# Shaping a minibinder for a bacterial glutathione peroxidase

Our target was a bacterial glutathione peroxidase, from a family of enzymes that reduce peroxides. The site lay almost entirely on loops, mixing hydrophobic side chains, charges and exposed backbone.

Target sequence: MQTVYDATVQNAEGETVSLRDYAGRILVIVNTASKCGLVKQLGELQALYDQYEKRGVTVLGFPCDQFNQQEFASQEETMQFCQLNYGVTFPMFQKIDVNGPNEHPLYTFLKRERSGLLSSKIKWNYTKFLIDRQGRVVQRFSPVDSVQSVEKTLSLYL

Starting minibinder, 63 residues: RPLTPAEKRDAIDQAIDMAFDGMEAGTPLARTRREIKAFLEALGLDEQIEALLKLVDDIYANQ

The predicted pose of the binder on its target:
Amino acid sequence: MQTVYDATVQNAEGETVSLRDYAGRILVIVNTASKCGLVKQLGELQALYDQYEKRGVTVLGFPCDQFNQQEFASQEETMQFCQLNYGVTFPMFQKIDVNGPNEHPLYTFLKRERSGLLSSKIKWNYTKFLIDRQGRVVQRFSPVDSVQSVEKTLSLYL
Amino acid sequence: RPLTPAEKRDAIDQAIDMAFDGMEAGTPLARTRREIKAFLEALGLDEQIEALLKLVDDIYANQ
């Protein structure tokens, strides 16, 4: 895998989607959880999407329950929660693993492209990856990095 | 002496690891919070302390 465009994912309806469909856009890829204390970032990511979508920015949300099981078991329940409570309209995909033997190949790639000195593992919910318009990973943001810090960085790629 | 962005990211990841290690070992939350706070202070990452301690609380609360 040379860019994120080599990845395929399952949308909320279970259909296979190539990330090549987002070619030319700046992407913010985030692992989400509905029951997490950081869940306010969904609303902040929605606000970022609202502000920048017309300028070629898209947020891609990947529900994940690997961090203290803070996501609904049901995909339908996750989608309803995000929409009803945070007004999420950016693409949300099927729940995936981001670490371990069943991690999604997209996250194998993202972690390889931006790893820390000690480990490439995703550490918690709301880890964010910024993708340039050529599908290359340009920065990884920790769970405690604000959505505002993501916005400041992405503005350099507009 | 300032940390580079990469060094700051690694320090934050290490603090998160300390939270998981403490939770898994049964260390009382208050002790884990103090150790992480001291770690961040020693590195000059004072602005990140409140956000990270909130994450520590979240890690512990969903046991």

The binder's first helix lay along target Leu117, Lys123 and Arg140, its third passed target Gly37, and both reached target Trp124 and Val144. Every structure and outcome here was computed, and none was measured in an experiment.

## 1. Position 59

Tyrosine in place of Ile59 was expected to hurt relative to the start. Isoleucine had rested against target Trp124. The variant could not be placed reliably, so crowding by the larger ring is only a guess.

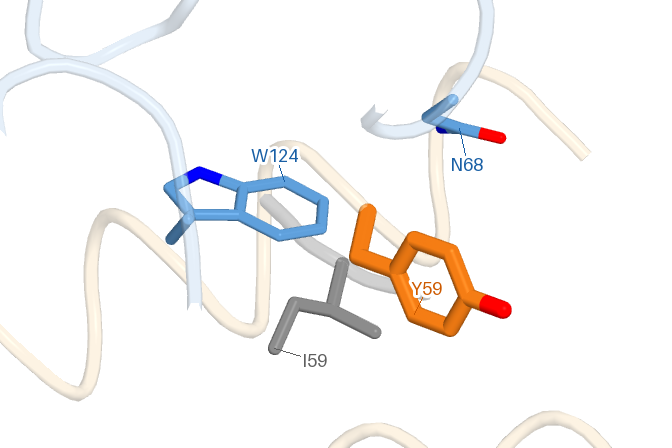
Tyrosine (orange) in place of Ile59 (gray), with target Asn68 and Trp124 (blue). These views use one predicted model apiece and draw its polar contacts as dashes; the text follows the consensus of the predictions, so the two can differ.

## 2. Positions 17 and 20

Valine in place of Asp17, with aspartate in place of Phe20, was predicted to be severely damaging. No dependable model emerged, but the swaps removed both a salt-bridge partner for target Lys123 and an aromatic neighbor for target Trp124.

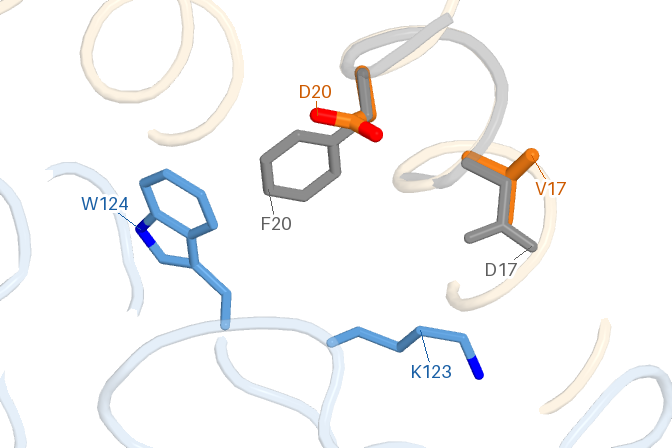
Valine and aspartate in place of Asp17 and Phe20, with target Lys123 and Trp124.

## 3. Positions 13 and 52

With leucine in place of Asp13 and isoleucine in place of Leu52, predicted affinity fell sharply. The originals had touched target Lys123 and Val144, respectively. Losing an acid beside lysine may have mattered, though the new arrangement was uncertain.

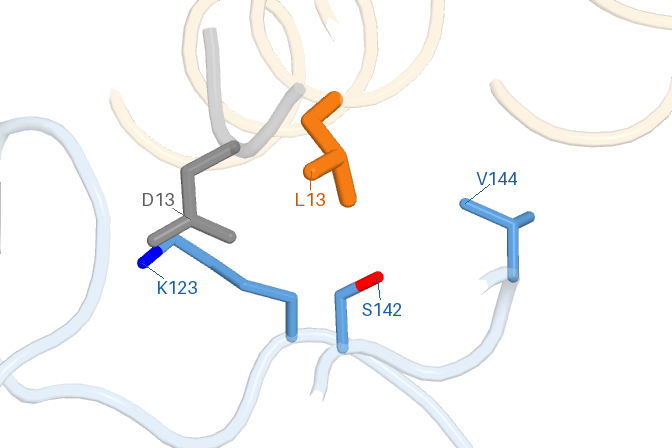
Leucine in place of Asp13, with target Lys123, Ser142 and Val144.

## 4. Position 10

Tyrosine in place of Asp10 was predicted to be neutral. A hydrogen bond to target Leu117's backbone gave way to packing against target Leu118, while binder Arg9 bonded to target Arg114's backbone, perhaps compensating.

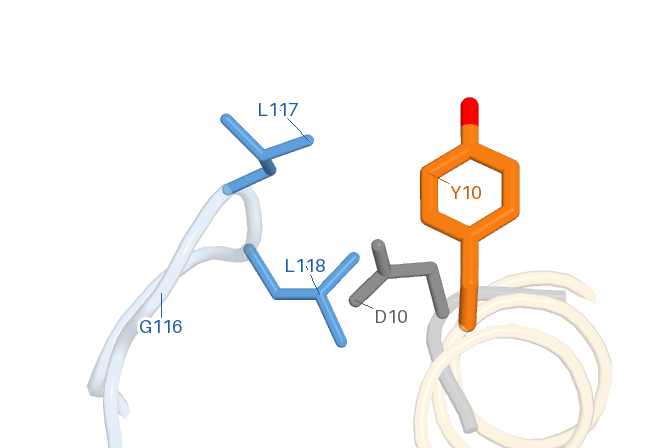
Tyrosine in place of Asp10, with target Gly116, Leu117 and Leu118.

## 5. Position 13

Tyrosine in place of Asp13 was predicted to be deleterious, leaving the start as the running best. Its placement was unresolved, but this lone swap suggested that neighboring target Lys123 favored a small acid.

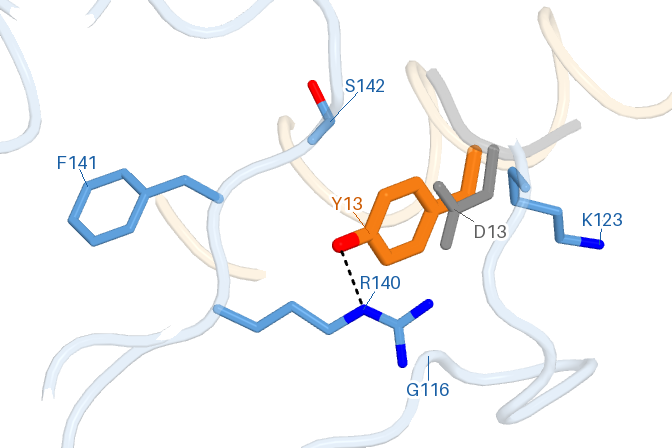
Tyrosine in place of Asp13, with target Lys123, Arg140 and Ser142.

## 6. Positions 9 and 59

With leucine in place of Arg9 and valine in place of Ile59, predicted affinity rose sharply, and both swaps were kept. Arginine had sat against target Arg140, a like charge. Leucine retained that contact and added target Ser115, Gly116 and Ser142, plausibly trading repulsion for packing. Valine stayed on target Trp124, and binder Gln48 gained a hydrogen bond to target Asp145. Neither swap could be credited alone.

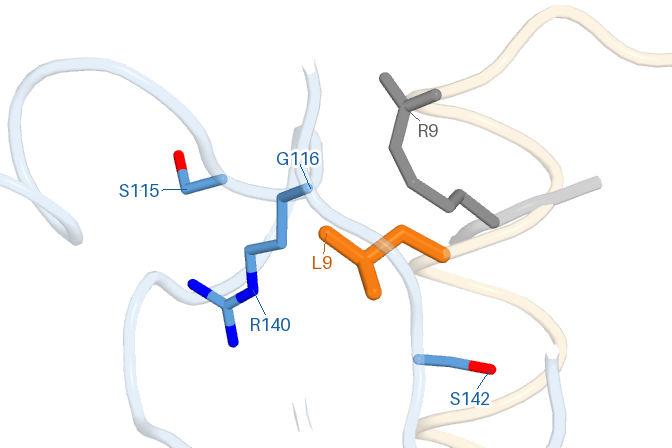
Leucine in place of Arg9, with target Ser115, Gly116, Arg140 and Ser142.

## 7. Positions 9 and 20

Glutamine in place of Leu9, with alanine in place of Phe20, was expected to hurt. Glutamine lost target Ser142, alanine fell short of target Trp124, and binder Gln48 lost its hydrogen bond. Thinner packing probably contributed.

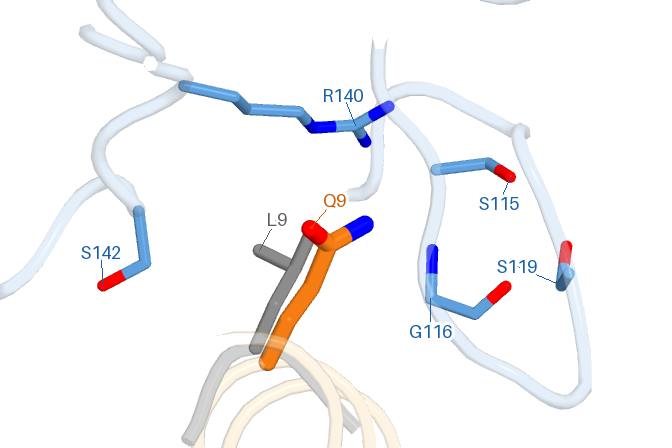
Glutamine in place of Leu9, with target Ser115, Gly116, Arg140 and Ser142.

## 8. Positions 8 and 51

Alanine in place of Lys8 and aspartate in place of Ala51 lowered predicted affinity. Lysine's salt bridge to target Asp145 vanished. Aspartate formed another with target Lys40, but pressed its charge against target Leu38 and Val144, where shedding water may have been costly.

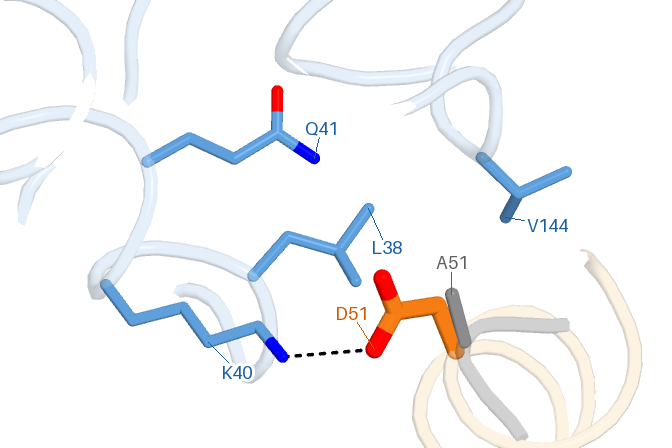
Aspartate in place of Ala51, with target Leu38, Lys40 and Val144.

## 9. Positions 48 and 51

Phenylalanine in place of Gln48, with valine in place of Ala51, was predicted to be damaging. Both still met target Val144, but the ring could not hydrogen-bond to target Asp145, a plausible cost.

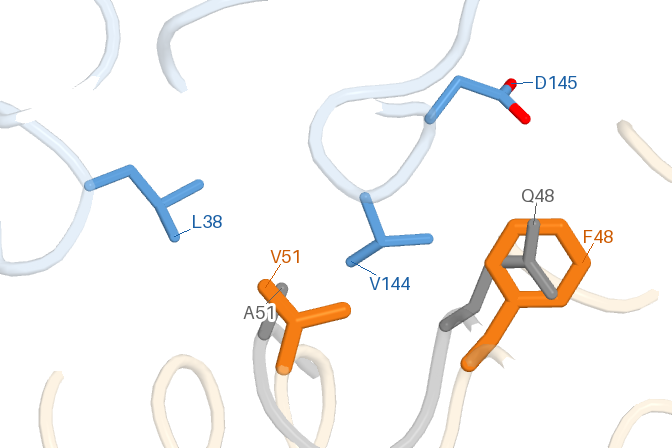
Phenylalanine and valine in place of Gln48 and Ala51, with target Val144 and Asp145.

## 10. Position 54

Isoleucine in place of Lys54 was predicted to be beneficial and joined the running best. Lysine had only grazed target Gly37, whereas isoleucine settled against target Gly37 and Leu38. A branched hydrocarbon apparently suited this nonpolar patch, and it removed a charge that had been near target Lys40 at the start.

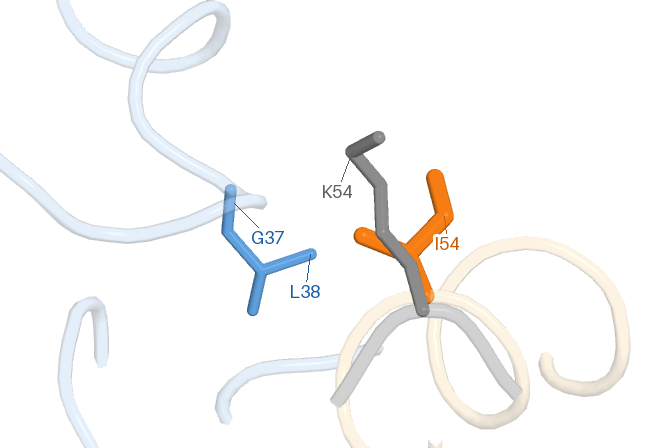
Isoleucine in place of Lys54, with target Gly37 and Leu38.

## 11. Positions 10 and 17

With leucine in place of Asp10 and glutamate in place of Asp17, predicted affinity fell. Glutamate preserved the salt bridge to target Lys123, but leucine forfeited hydrogen bonds to the backbone of target Leu117 and Leu118. Since tyrosine had been tolerated there, that loss may be only part of the explanation.

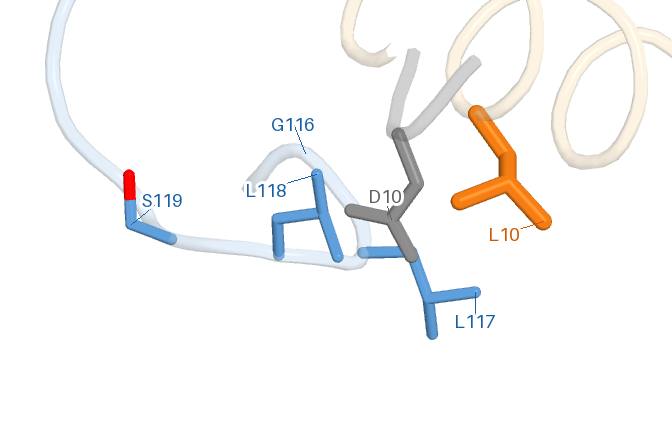
Leucine in place of Asp10, with target Gly116, Leu117 and Leu118.

## 12. Positions 12 and 52

Leucine in place of Ile12, with methionine in place of Leu52, was expected to help, and both were carried forward. Their target partners stayed the same: Val144 for both, plus Ser142 for leucine. Binder Ile16 regained contact with target Pro143, hinting at better seating, but the contacts explained little else.

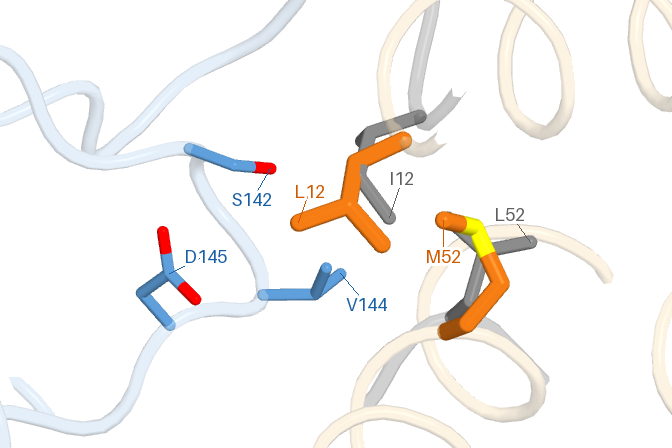
Leucine and methionine in place of Ile12 and Leu52, with target Ser142 and Val144.

## 13. Positions 12 and 52

Tyrosine in place of Leu12, with leucine in place of Met52, was predicted to be deleterious. Leucine still met target Val144. Tyrosine extended to target Asp145, which lost its bonds to binder Lys8 and Gln48, perhaps because the ring intruded.

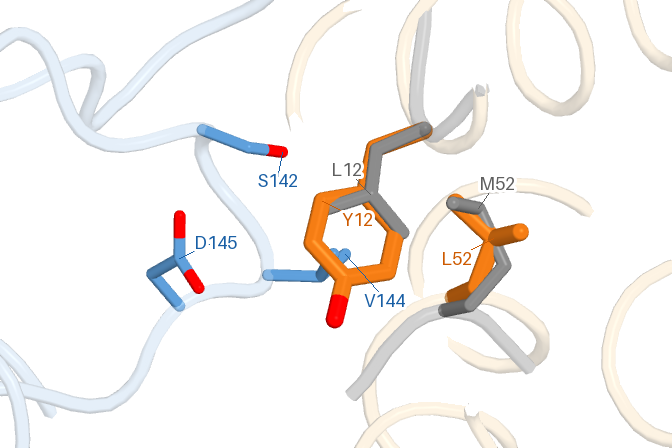
Tyrosine and leucine in place of Leu12 and Met52, with target Val144 and Asp145.

## 14. Position 62

Serine in place of Asn62 was predicted to be tolerated but was not kept. Either small polar residue lay against target Asn68, suggesting some latitude in this binder loop.

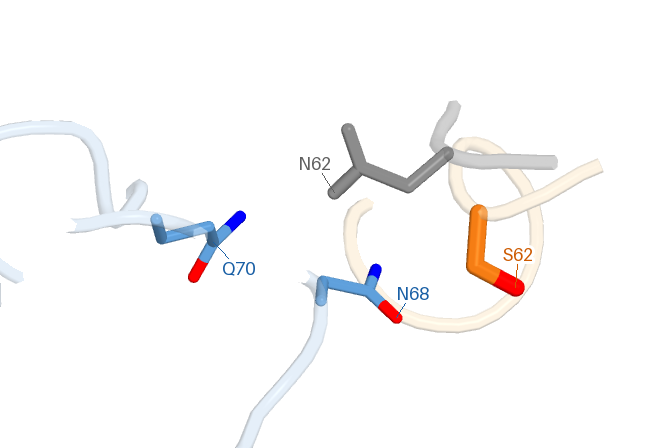
Serine in place of Asn62, with target Asn68 and Gln70.

## 15. Positions 12 and 51

Glutamine in place of Leu12 and leucine in place of Ala51 left predicted affinity about level. Glutamine hydrogen-bonded to target Ser142 and Asp145, and leucine reached target Ser146. Contacts lost by binder Leu9 and Asn62 may have offset those gains. The running best stood.

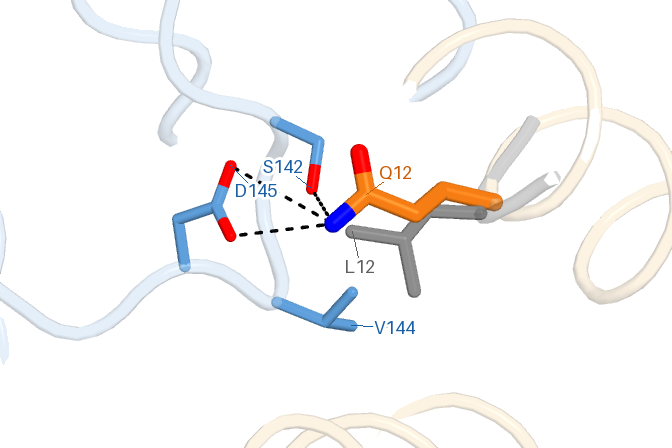
Glutamine in place of Leu12, with target Ser142, Val144 and Asp145.

## 16. Positions 20 and 23

Glutamine in place of both Phe20 and Met23 was predicted to be neutral and was not adopted. Position 20 now only brushed target Lys123 and Trp124, while position 23 still lacked a lasting contact. The aromatic ring therefore seemed dispensable here.

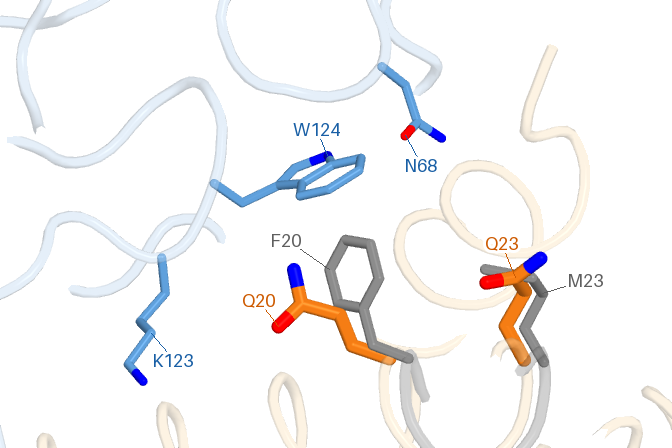
Glutamine in place of Phe20 and Met23, with target Asn68, Lys123 and Trp124.

## 17. Positions 48 and 62

With isoleucine in place of Gln48 and leucine in place of Asn62, predicted affinity fell steeply. Isoleucine kept target Val144 but lost the hydrogen bond to target Asp145, and leucine set hydrocarbon against polar target Asn68. Either could have contributed.

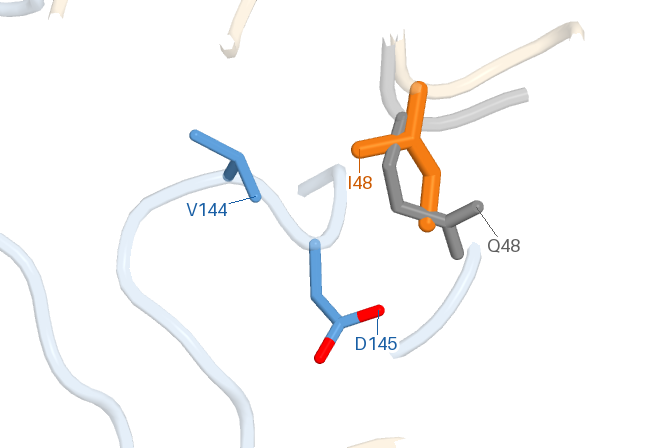
Isoleucine in place of Gln48, with target Val144 and Asp145.

## 18. Position 12

Tryptophan in place of Leu12 was expected to hurt badly. Like tyrosine, it reached target Asp145, which again lost its bonds to binder Lys8 and Gln48. This swap came alone, strengthening the inference that bulk here disrupted those neighbors.

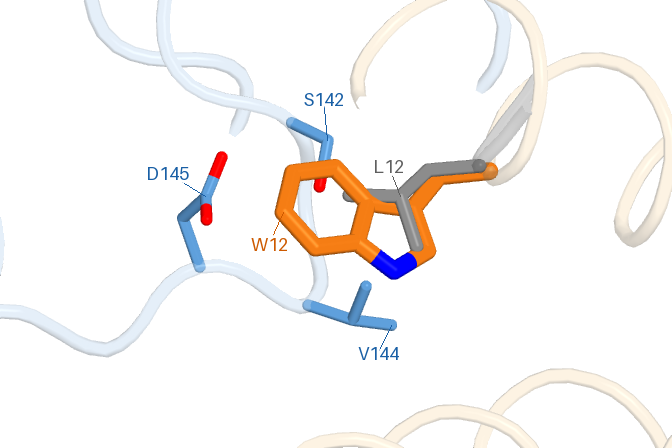
Tryptophan in place of Leu12, with target Ser142, Val144 and Asp145.

## 19. Positions 6 and 12

Aspartate in place of Ala6, with asparagine in place of Leu12, was predicted to be neutral. Position 6 let go of target Leu117, while asparagine added a hydrogen bond to target Ser142, possibly an even trade.

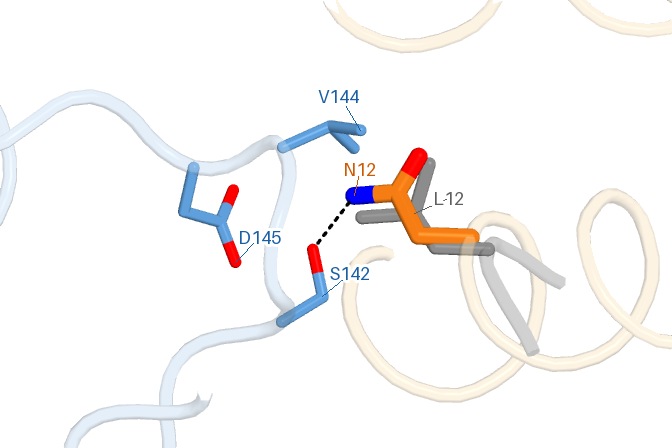
Asparagine in place of Leu12, with target Ser142, Val144 and Asp145.

## What the predictions favored

The overall best was variant 12, with predicted binding far better than the start's. It carried leucine in place of both Arg9 and Ile12, methionine in place of Leu52, isoleucine in place of Lys54 and valine in place of Ile59.

Final sequence: RPLTPAEKLDALDQAIDMAFDGMEAGTPLARTRREIKAFLEALGLDEQIEAMLILVDDVYANQ

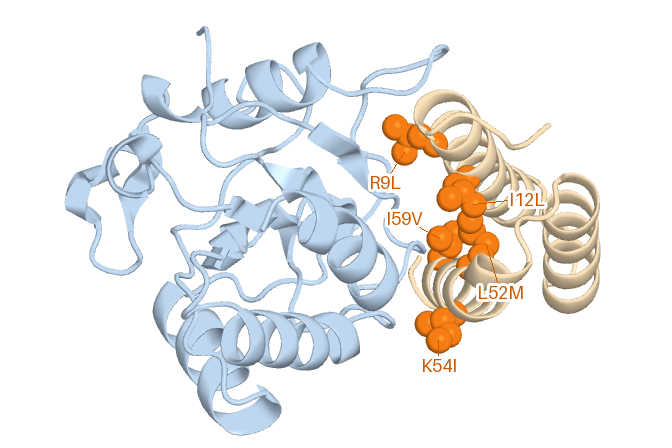
The final complex, with the target pale blue, the binder pale orange and side chains changed from the start as orange spheres.

So what did this target want? On the binder's first helix, the predictions favored uncharged Leu9 beside target Arg140, Asp10 against the backbone of target Leu117 and Leu118, and acids at 13 and 17 around target Lys123. On the third, they favored aliphatic packing: Ile54 on target Gly37 and Leu38, Met52 on target Val144, and Leu55 and Val59 on target Trp124. Of the retained swaps, only Ile54 was tested alone.

They also favored binder Lys8 and Gln48 holding target Asp145, since every variant that lost either bond fared worse. Nearby, binder position 12 suited a medium-sized side chain, polar or not. The things to avoid were large rings at 12, 13 and 59 and, on the evidence of paired swaps, hydrophobic residues at 48 or an acid at 51.